# Mutating an antibody Fv against a phosphopantetheine binding protein

The target was a phosphopantetheine binding protein from Streptomycetaceae, or possibly one domain of it. Its largely helical site placed a hydrophobic patch beside an acidic cluster.

Target: MTAPMSSGPTLQEFTALCADILGVPELAPESNFFDEGGDSISAARLAVELDERWELQIDMFEIFTAANIHELHSGMSEALSVE

Starting Fv: VH: EVQLQQSGAELVKPGASVKLSCTASGFNLVFSNMHWVKQRPEQGLEWIGRIEVIFRDAKYDPKFQGKATITADTSSNTAYLQLSSLTSEDTAVYYCARSRHFRYWGQGTTLTVSS VL: DIVLTQSQKFMSTSVGDRVSVTCKASQNVGSDLAWYQQKPGQSPKALIYSASSRASGVPDRFTGSGSGTDFTLTISNVQSEDLAEYFCQQNSRYPFTFGGGTKLEIK

Backbone model:
Amino acid sequence: MTAPMSSGPTLQEFTALCADILGVPELAPESNFFDEGGDSISAARLAVELDERWELQIDMFEIFTAANIHELHSGMSEALSVE
Amino acid sequence: EVQLQQSGAELVKPGASVKLSCTASGFNLVFSNMHWVKQRPEQGLEWIGRIEVIFRDAKYDPKFQGKATITADTSSNTAYLQLSSLTSEDTAVYYCARSRHFRYWGQGTTLTVSS
Amino acid sequence: DIVLTQSQKFMSTSVGDRVSVTCKASQNVGSDLAWYQQKPGQSPKALIYSASSRASGVPDRFTGSGSGTDFTLTISNVQSEDLAEYFCQQNSRYPFTFGGGTKLEIK
């Protein structure tokens, strides 16, 4: 199965979104969202922006439990391909 | 599948208020921005406003400030548009839409304000 | 407010033709412009988002182009089912605004 024409962000787009929400100029994909200043409010903002920009809804539990931004993005991409 | 099911047509008197509903299925309303749009044949499409549901934060076109109130109930996955002090200018079809790209629209609710 | 002007209110064409619907924004909206199709008696349907990205299920004969202030929806090989009104809409800044619409008649 080829990946569907993506309705979700690329890793670069996702990392930039996280940086914007956290108010930092840039992030490494290996960074943890919460170590970089994230909290439950910024996690909710991330969820809203994913829906607003890509109509992609993820479980908030996944945002809280991912080791880093790259892992969170990979989980989203795998969830999209299951369908 | 994503669907937005709107409440049925309304016939109301001038001066009254009405509350229109938009029930979402196939996604969780809590993480969405829900938008409302007014359509009249000669005036086209007008954005009324939107609610950022999780934050209970509504934003309106200034033309609808005081006229429209947008709310949501996450337990029923339903957004609402309340219109007050109705006049003939409020006679229109009202649509709800999900997210900023308006990819998903409700079927529309016809409101008729008549004495 | 950002005013969107669709200078042609009505256009008439024939099956197989190519038509272009234009939309001009009063301020720079970047690529934050969408196109909607509304057939008689129906809700608007998304055609194009982000100026040039085709919505799911939209035939490739519908093409969006432009950025900044000048935008075009092009319909190649027009079909009889393309009888509709076409609206542009900006989502760059609140309040979101719509163009006045262009009604396409198919001869």

All structures and outcomes here came from model predictions, not experiments. H: and L: mark the binder's heavy and light chains, and target residues have no prefix. Numbering is sequential along each chain.

Initially, H:F31 and H:F55 covered the patch around A44, A47 and M60, while polar residues, mostly in CDR-H1 and CDR-H3, met D51, E52 and E55. Each candidate was compared with its parent, the best design so far.

## Candidate 1

Mutant H:F31Y + H:S99K + H:R100Y; predicted target binding preserved. H:Y31 added contacts with Q57, D59 and the M60 backbone. H:K99 turned a hydrogen bond to E55 into a salt bridge, while H:Y100 lost the packing against E52. The added contacts brought no net gain, and the parent stayed.

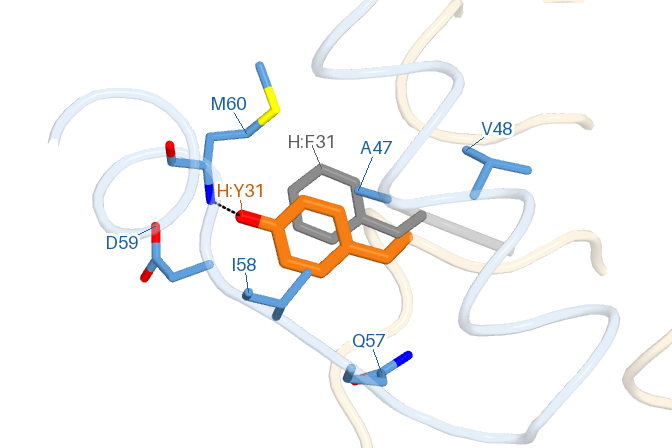
H:F31Y near A47, Q57, D59 and M60, with the old side chain gray, the new orange and target residues blue. In every panel, a dashed line is a polar contact in that particular model; the text goes by what most predictions agree on, which may be fewer bonds.

## Candidate 2

Predicted binding after H:F55L + L:Y94Q deteriorated. The CDR-H2 phenylalanine had rested on A44 and R45, whereas leucine only grazed R45. L:94 made no lasting contact either way, so the lost ring was the likelier cause.

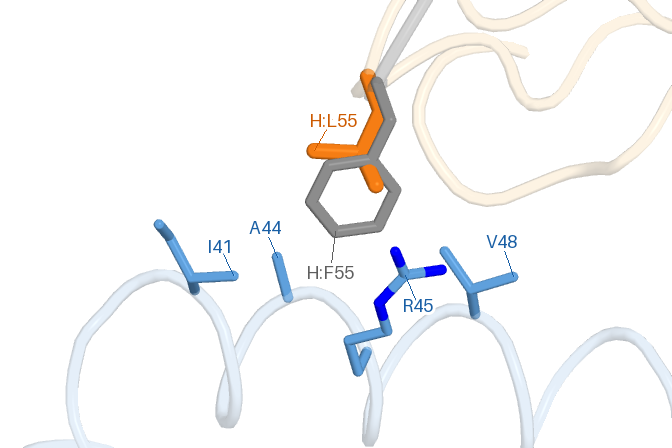
H:F55L beside A44, R45 and V48.

## Candidate 3

Scoring H:F27H + H:N28E + H:F55V suggested much poorer binding. In the parent, H:F27 skimmed Q57, the H:N28 backbone hydrogen-bonded to it, and H:F55 covered A44 and R45. The mutant could not be placed reliably, leaving its contacts unknown.

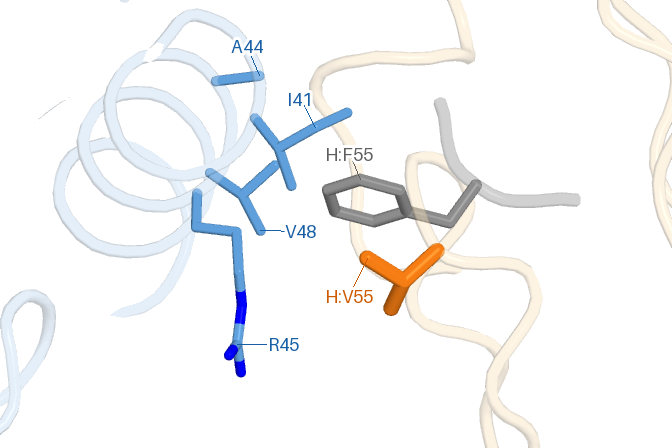
H:F55V with I41, A44, R45 and V48.

## Candidate 4

Mutant H:I54V + H:R98Y + H:H101Y; predicted target binding enhanced. H:Y98 replaced a salt bridge to D51 with a hydrogen bond and packing. H:Y101 lost histidine's hold on R53, and H:V54 remained peripheral. Nearby, H:F31 spread onto A44 and V48, and H:E52 reached V48. Better seating on the patch may have helped, though no mutation was isolated. This became the parent.

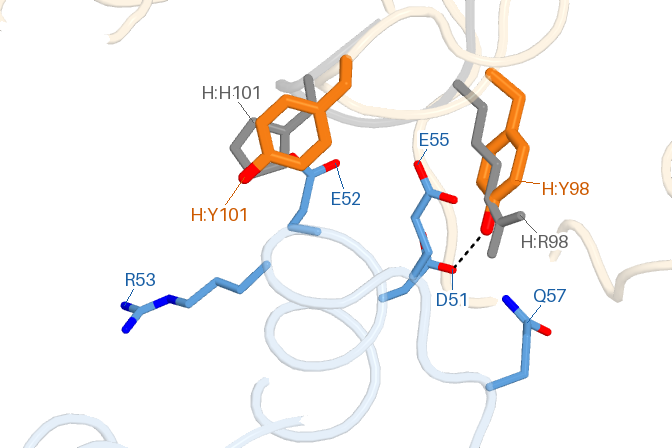
H:R98Y + H:H101Y among D51, E52, R53 and E55.

## Candidate 5

Modelled binding after H:F55G + H:R103K deteriorated sharply, and no dependable pose emerged. Glycine removed the ring covering A44 and R45, while lysine replaced an arginine that touched M5 and paired with E55. Either could have contributed.

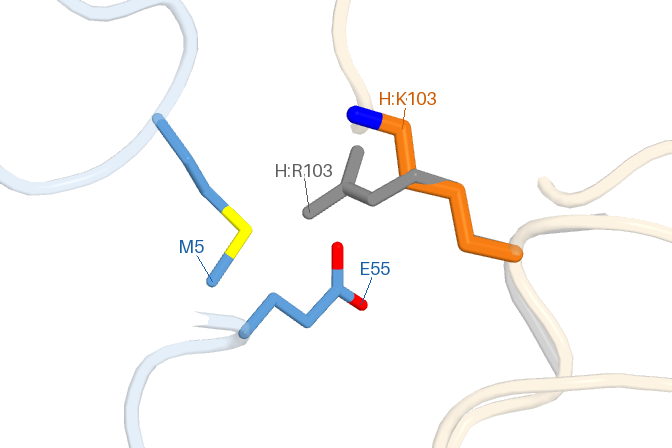
H:R103K near M5 and E55, overlaid on the parent's pose.

## Candidate 6

Scoring H:F27S + H:Y98Q + H:Y104P suggested much poorer binding. H:S27 only brushed Q57, where the ring had packed, and H:Q98 lost D51. H:S99 also stopped packing against E55. H:Y104 had scarcely reached the target, but proline there may have distorted CDR-H3.

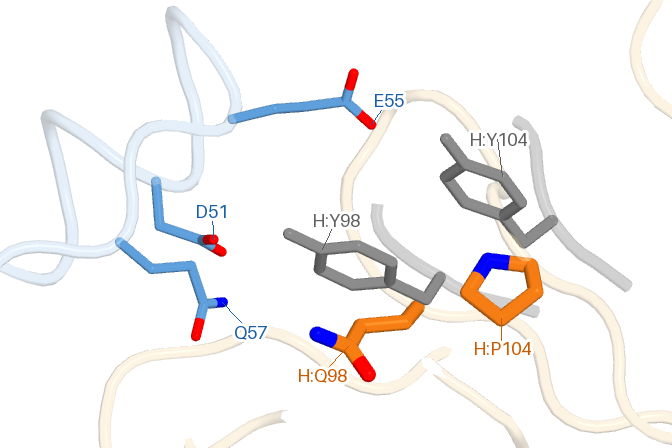
H:Y98Q + H:Y104P with D51, E55 and Q57.

## Candidate 7

Mutant H:S32R + H:E52Y + H:R100K; predicted target binding greatly diminished. H:S32 had hydrogen-bonded to D51 and Q57, H:E52 had paired with R45, and H:R100 with target E52. Two bulkier side chains may have crowded the interface, but the pose was too uncertain to tell.

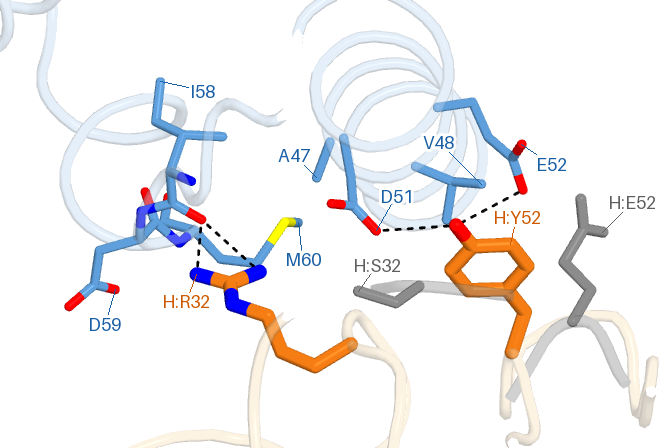
H:E52Y + H:S32R near target V48, D51 and E52.

## Candidate 8

Computed binding after H:N33D + H:S99N + L:Y49F deteriorated. H:N33 had hydrogen-bonded to target E52. Now both H:D33 and H:E52 lay close to that carboxylate, suggesting charge repulsion. H:N99 kept the hydrogen bond to E55 without the packing, and the L:49 ring moved from M5 to A3.

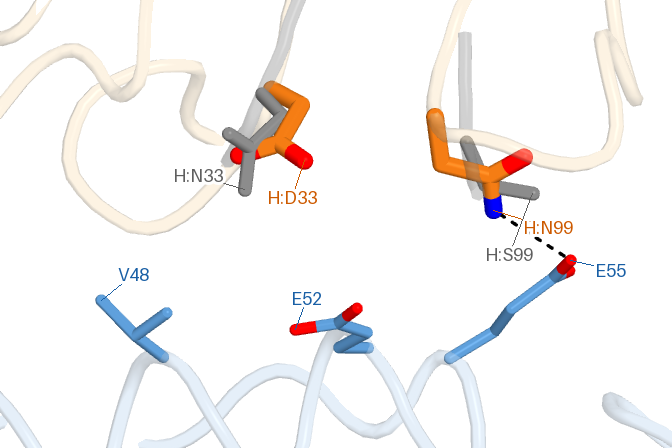
H:N33D + H:S99N with V48, E52 and E55.

## Candidate 9

Scoring H:R56S + L:G30N suggested essentially unchanged binding. Neither position held the target before or after mutation, and the parent was kept.

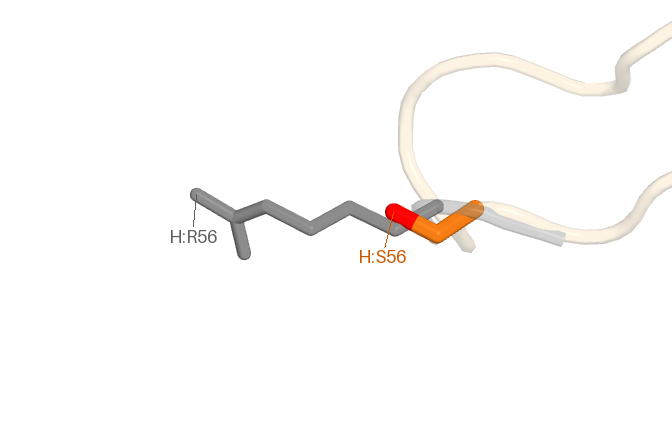
H:R56S, with no target residue near enough to draw.

## Candidate 10

Mutant H:F31Y + H:R100K + H:Y101F; predicted target binding preserved. Like phenylalanine, H:Y31 covered A44, A47, V48 and M60. H:K100 lost the salt bridge to E52, which therefore seemed dispensable, and H:101 remained loosely engaged. The parent stayed.

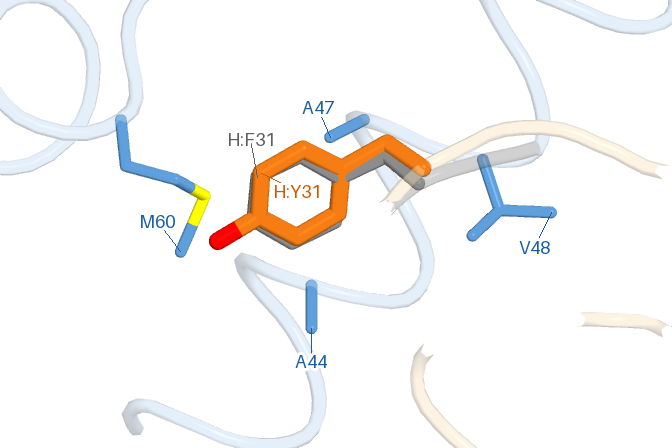
H:F31Y against A44, A47, V48 and M60.

## Candidate 11

Predicted binding after H:F55L + H:Y101S + L:S56L deteriorated steeply, with no trustworthy pose. H:Y101 had made only glancing contacts and L:S56 no stable ones. Losing the ring on A44 and R45 was again a suspect, although the contacts did not explain the larger drop than in candidate 2.

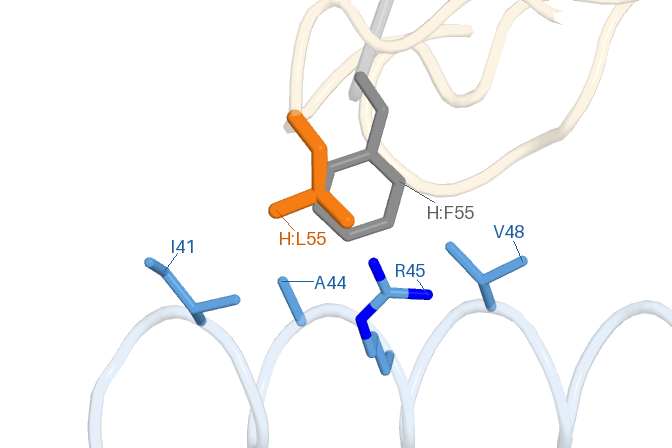
H:F55L near I41, A44, R45 and V48.

## Candidate 12

Scoring H:F27Q + H:N33F + H:R100K suggested far poorer binding, and the complex could not be modelled confidently. H:R100K had been tolerated in candidate 10. Likelier causes were removing the H:F27 ring from Q57 or replacing H:N33, a hydrogen-bond partner of E52, with a bulky nonpolar group.

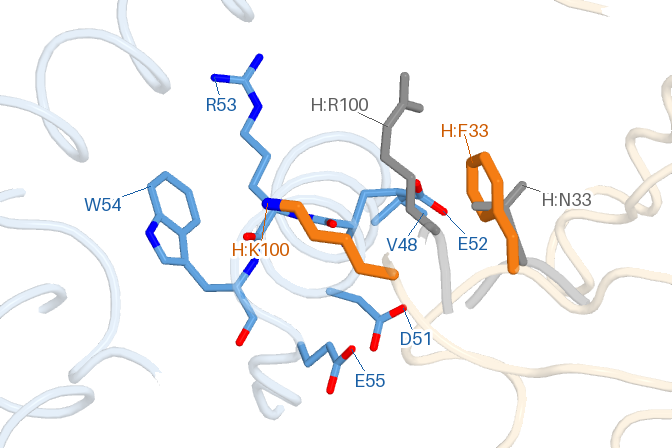
H:N33F + H:R100K near D51, E52 and R53, overlaid on the parent's pose.

## Candidate 13

Mutant H:F31H + H:N33S + L:Y49F; predicted target binding greatly diminished. The parent's residues had met the hydrophobic patch, E52 and M5, respectively. The more polar histidine may have suited that patch poorly, but no reliable pose was available to check.

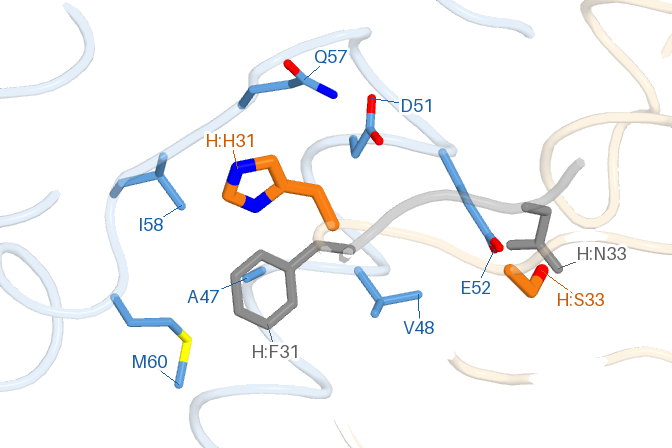
H:F31H + H:N33S with A47, V48, E52 and M60.

## Candidate 14

Modelled binding after H:N28Q + H:F31L + L:Y49H deteriorated. H:Q28 kept the backbone hydrogen bond to Q57, and L:H49 still met M5. H:L31 retained A47 and M60 but lost A44 and V48, suggesting that leucine was too small to span the patch.

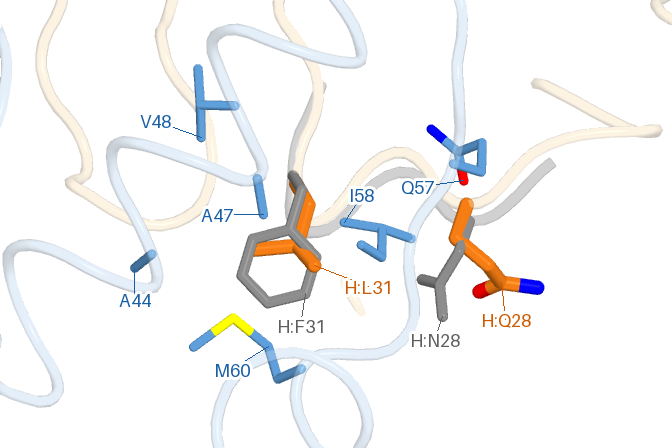
H:F31L + H:N28Q near A44, A47, V48, Q57 and M60.

## Candidate 15

Scoring H:N33S + L:A55F suggested better binding. In CDR-L2, L:F55 settled against M5, which alanine had not reached. H:S33 loosened the contact with E52, while H:F55 gained V48. Aromatic rings pack well on methionine, a plausible source of the gain, but the mutations were not separated. This became the parent.

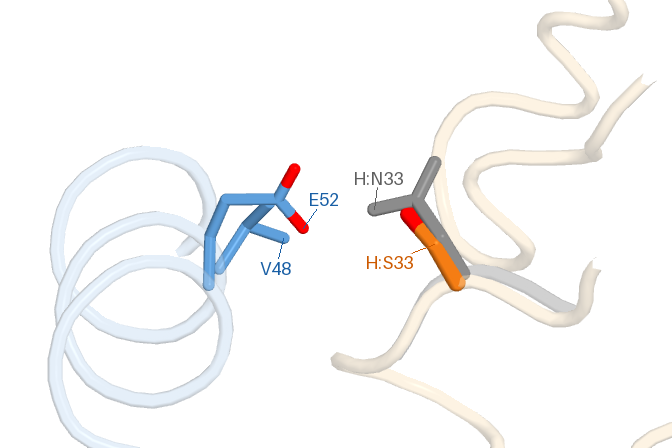
H:N33S beside V48 and E52.

## Candidate 16

Mutant H:E52I + H:F102L + L:R93G; predicted target binding enhanced. H:I52 gave up the R45 salt bridge but still lay against V48. The other mutated positions made no lasting contacts before or after, and H:R103 lost its packing on E55. Isoleucine may have suited V48 better while removing a negative charge near the acidic cluster, though indirect effects of the other mutations remained possible. All three were kept.

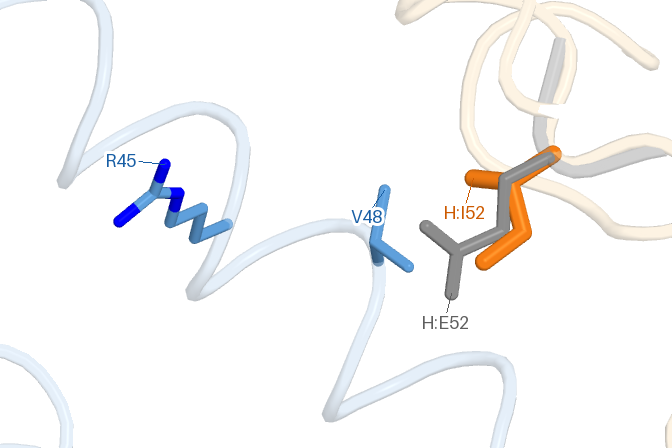
H:E52I beside R45 and V48.

## Final design

Candidate 16 was the best overall, with a confidently modelled interface and far better predicted binding than the start. It carried H:N33S + H:E52I + H:I54V + H:R98Y + H:H101Y + H:F102L + L:A55F + L:R93G.

Final Fv: VH: EVQLQQSGAELVKPGASVKLSCTASGFNLVFSSMHWVKQRPEQGLEWIGRIIVVFRDAKYDPKFQGKATITADTSSNTAYLQLSSLTSEDTAVYYCAYSRYLRYWGQGTTLTVSS VL: DIVLTQSQKFMSTSVGDRVSVTCKASQNVGSDLAWYQQKPGQSPKALIYSASSRFSGVPDRFTGSGSGTDFTLTISNVQSEDLAEYFCQQNSGYPFTFGGGTKLEIK

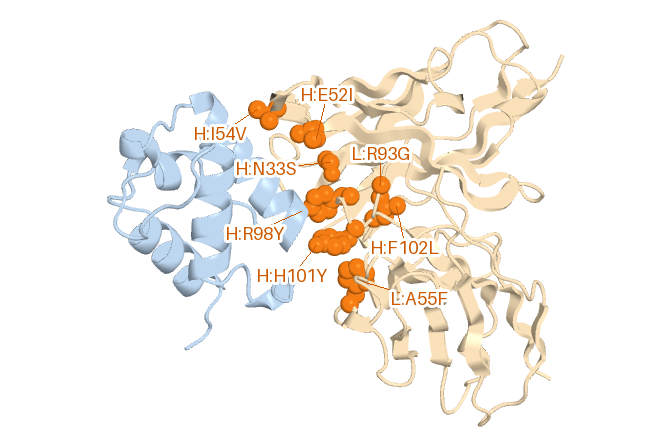
The final complex, with the target pale blue, the binder pale orange and mutated side chains as orange spheres.

## What the target wanted

The predictions favored aromatic rings on the patch: phenylalanine or tyrosine at H:31 and phenylalanine at H:55, with isoleucine at H:52 beside V48. Further rings lined the edges, with H:F27 on Q57, H:Y101 on R53 and M5, and L:Y49 and L:F55 on M5.

At the acidic cluster, they favored small hydrogen-bond donors (H:S32, H:S33 and H:S99), alongside H:Y98 on D51, H:R100 on E52 and H:R103 on E55. Salt bridges alone were a poor guide, since two improved candidates each gave one up.

They argued against shrinking the rings at H:27, H:31 or H:55, placing an acid at H:33, adding bulk at H:32 or H:33, and combining the loss of H:Y98 with proline at H:104. Because mutations always came in groups, each of these preferences remained an inference.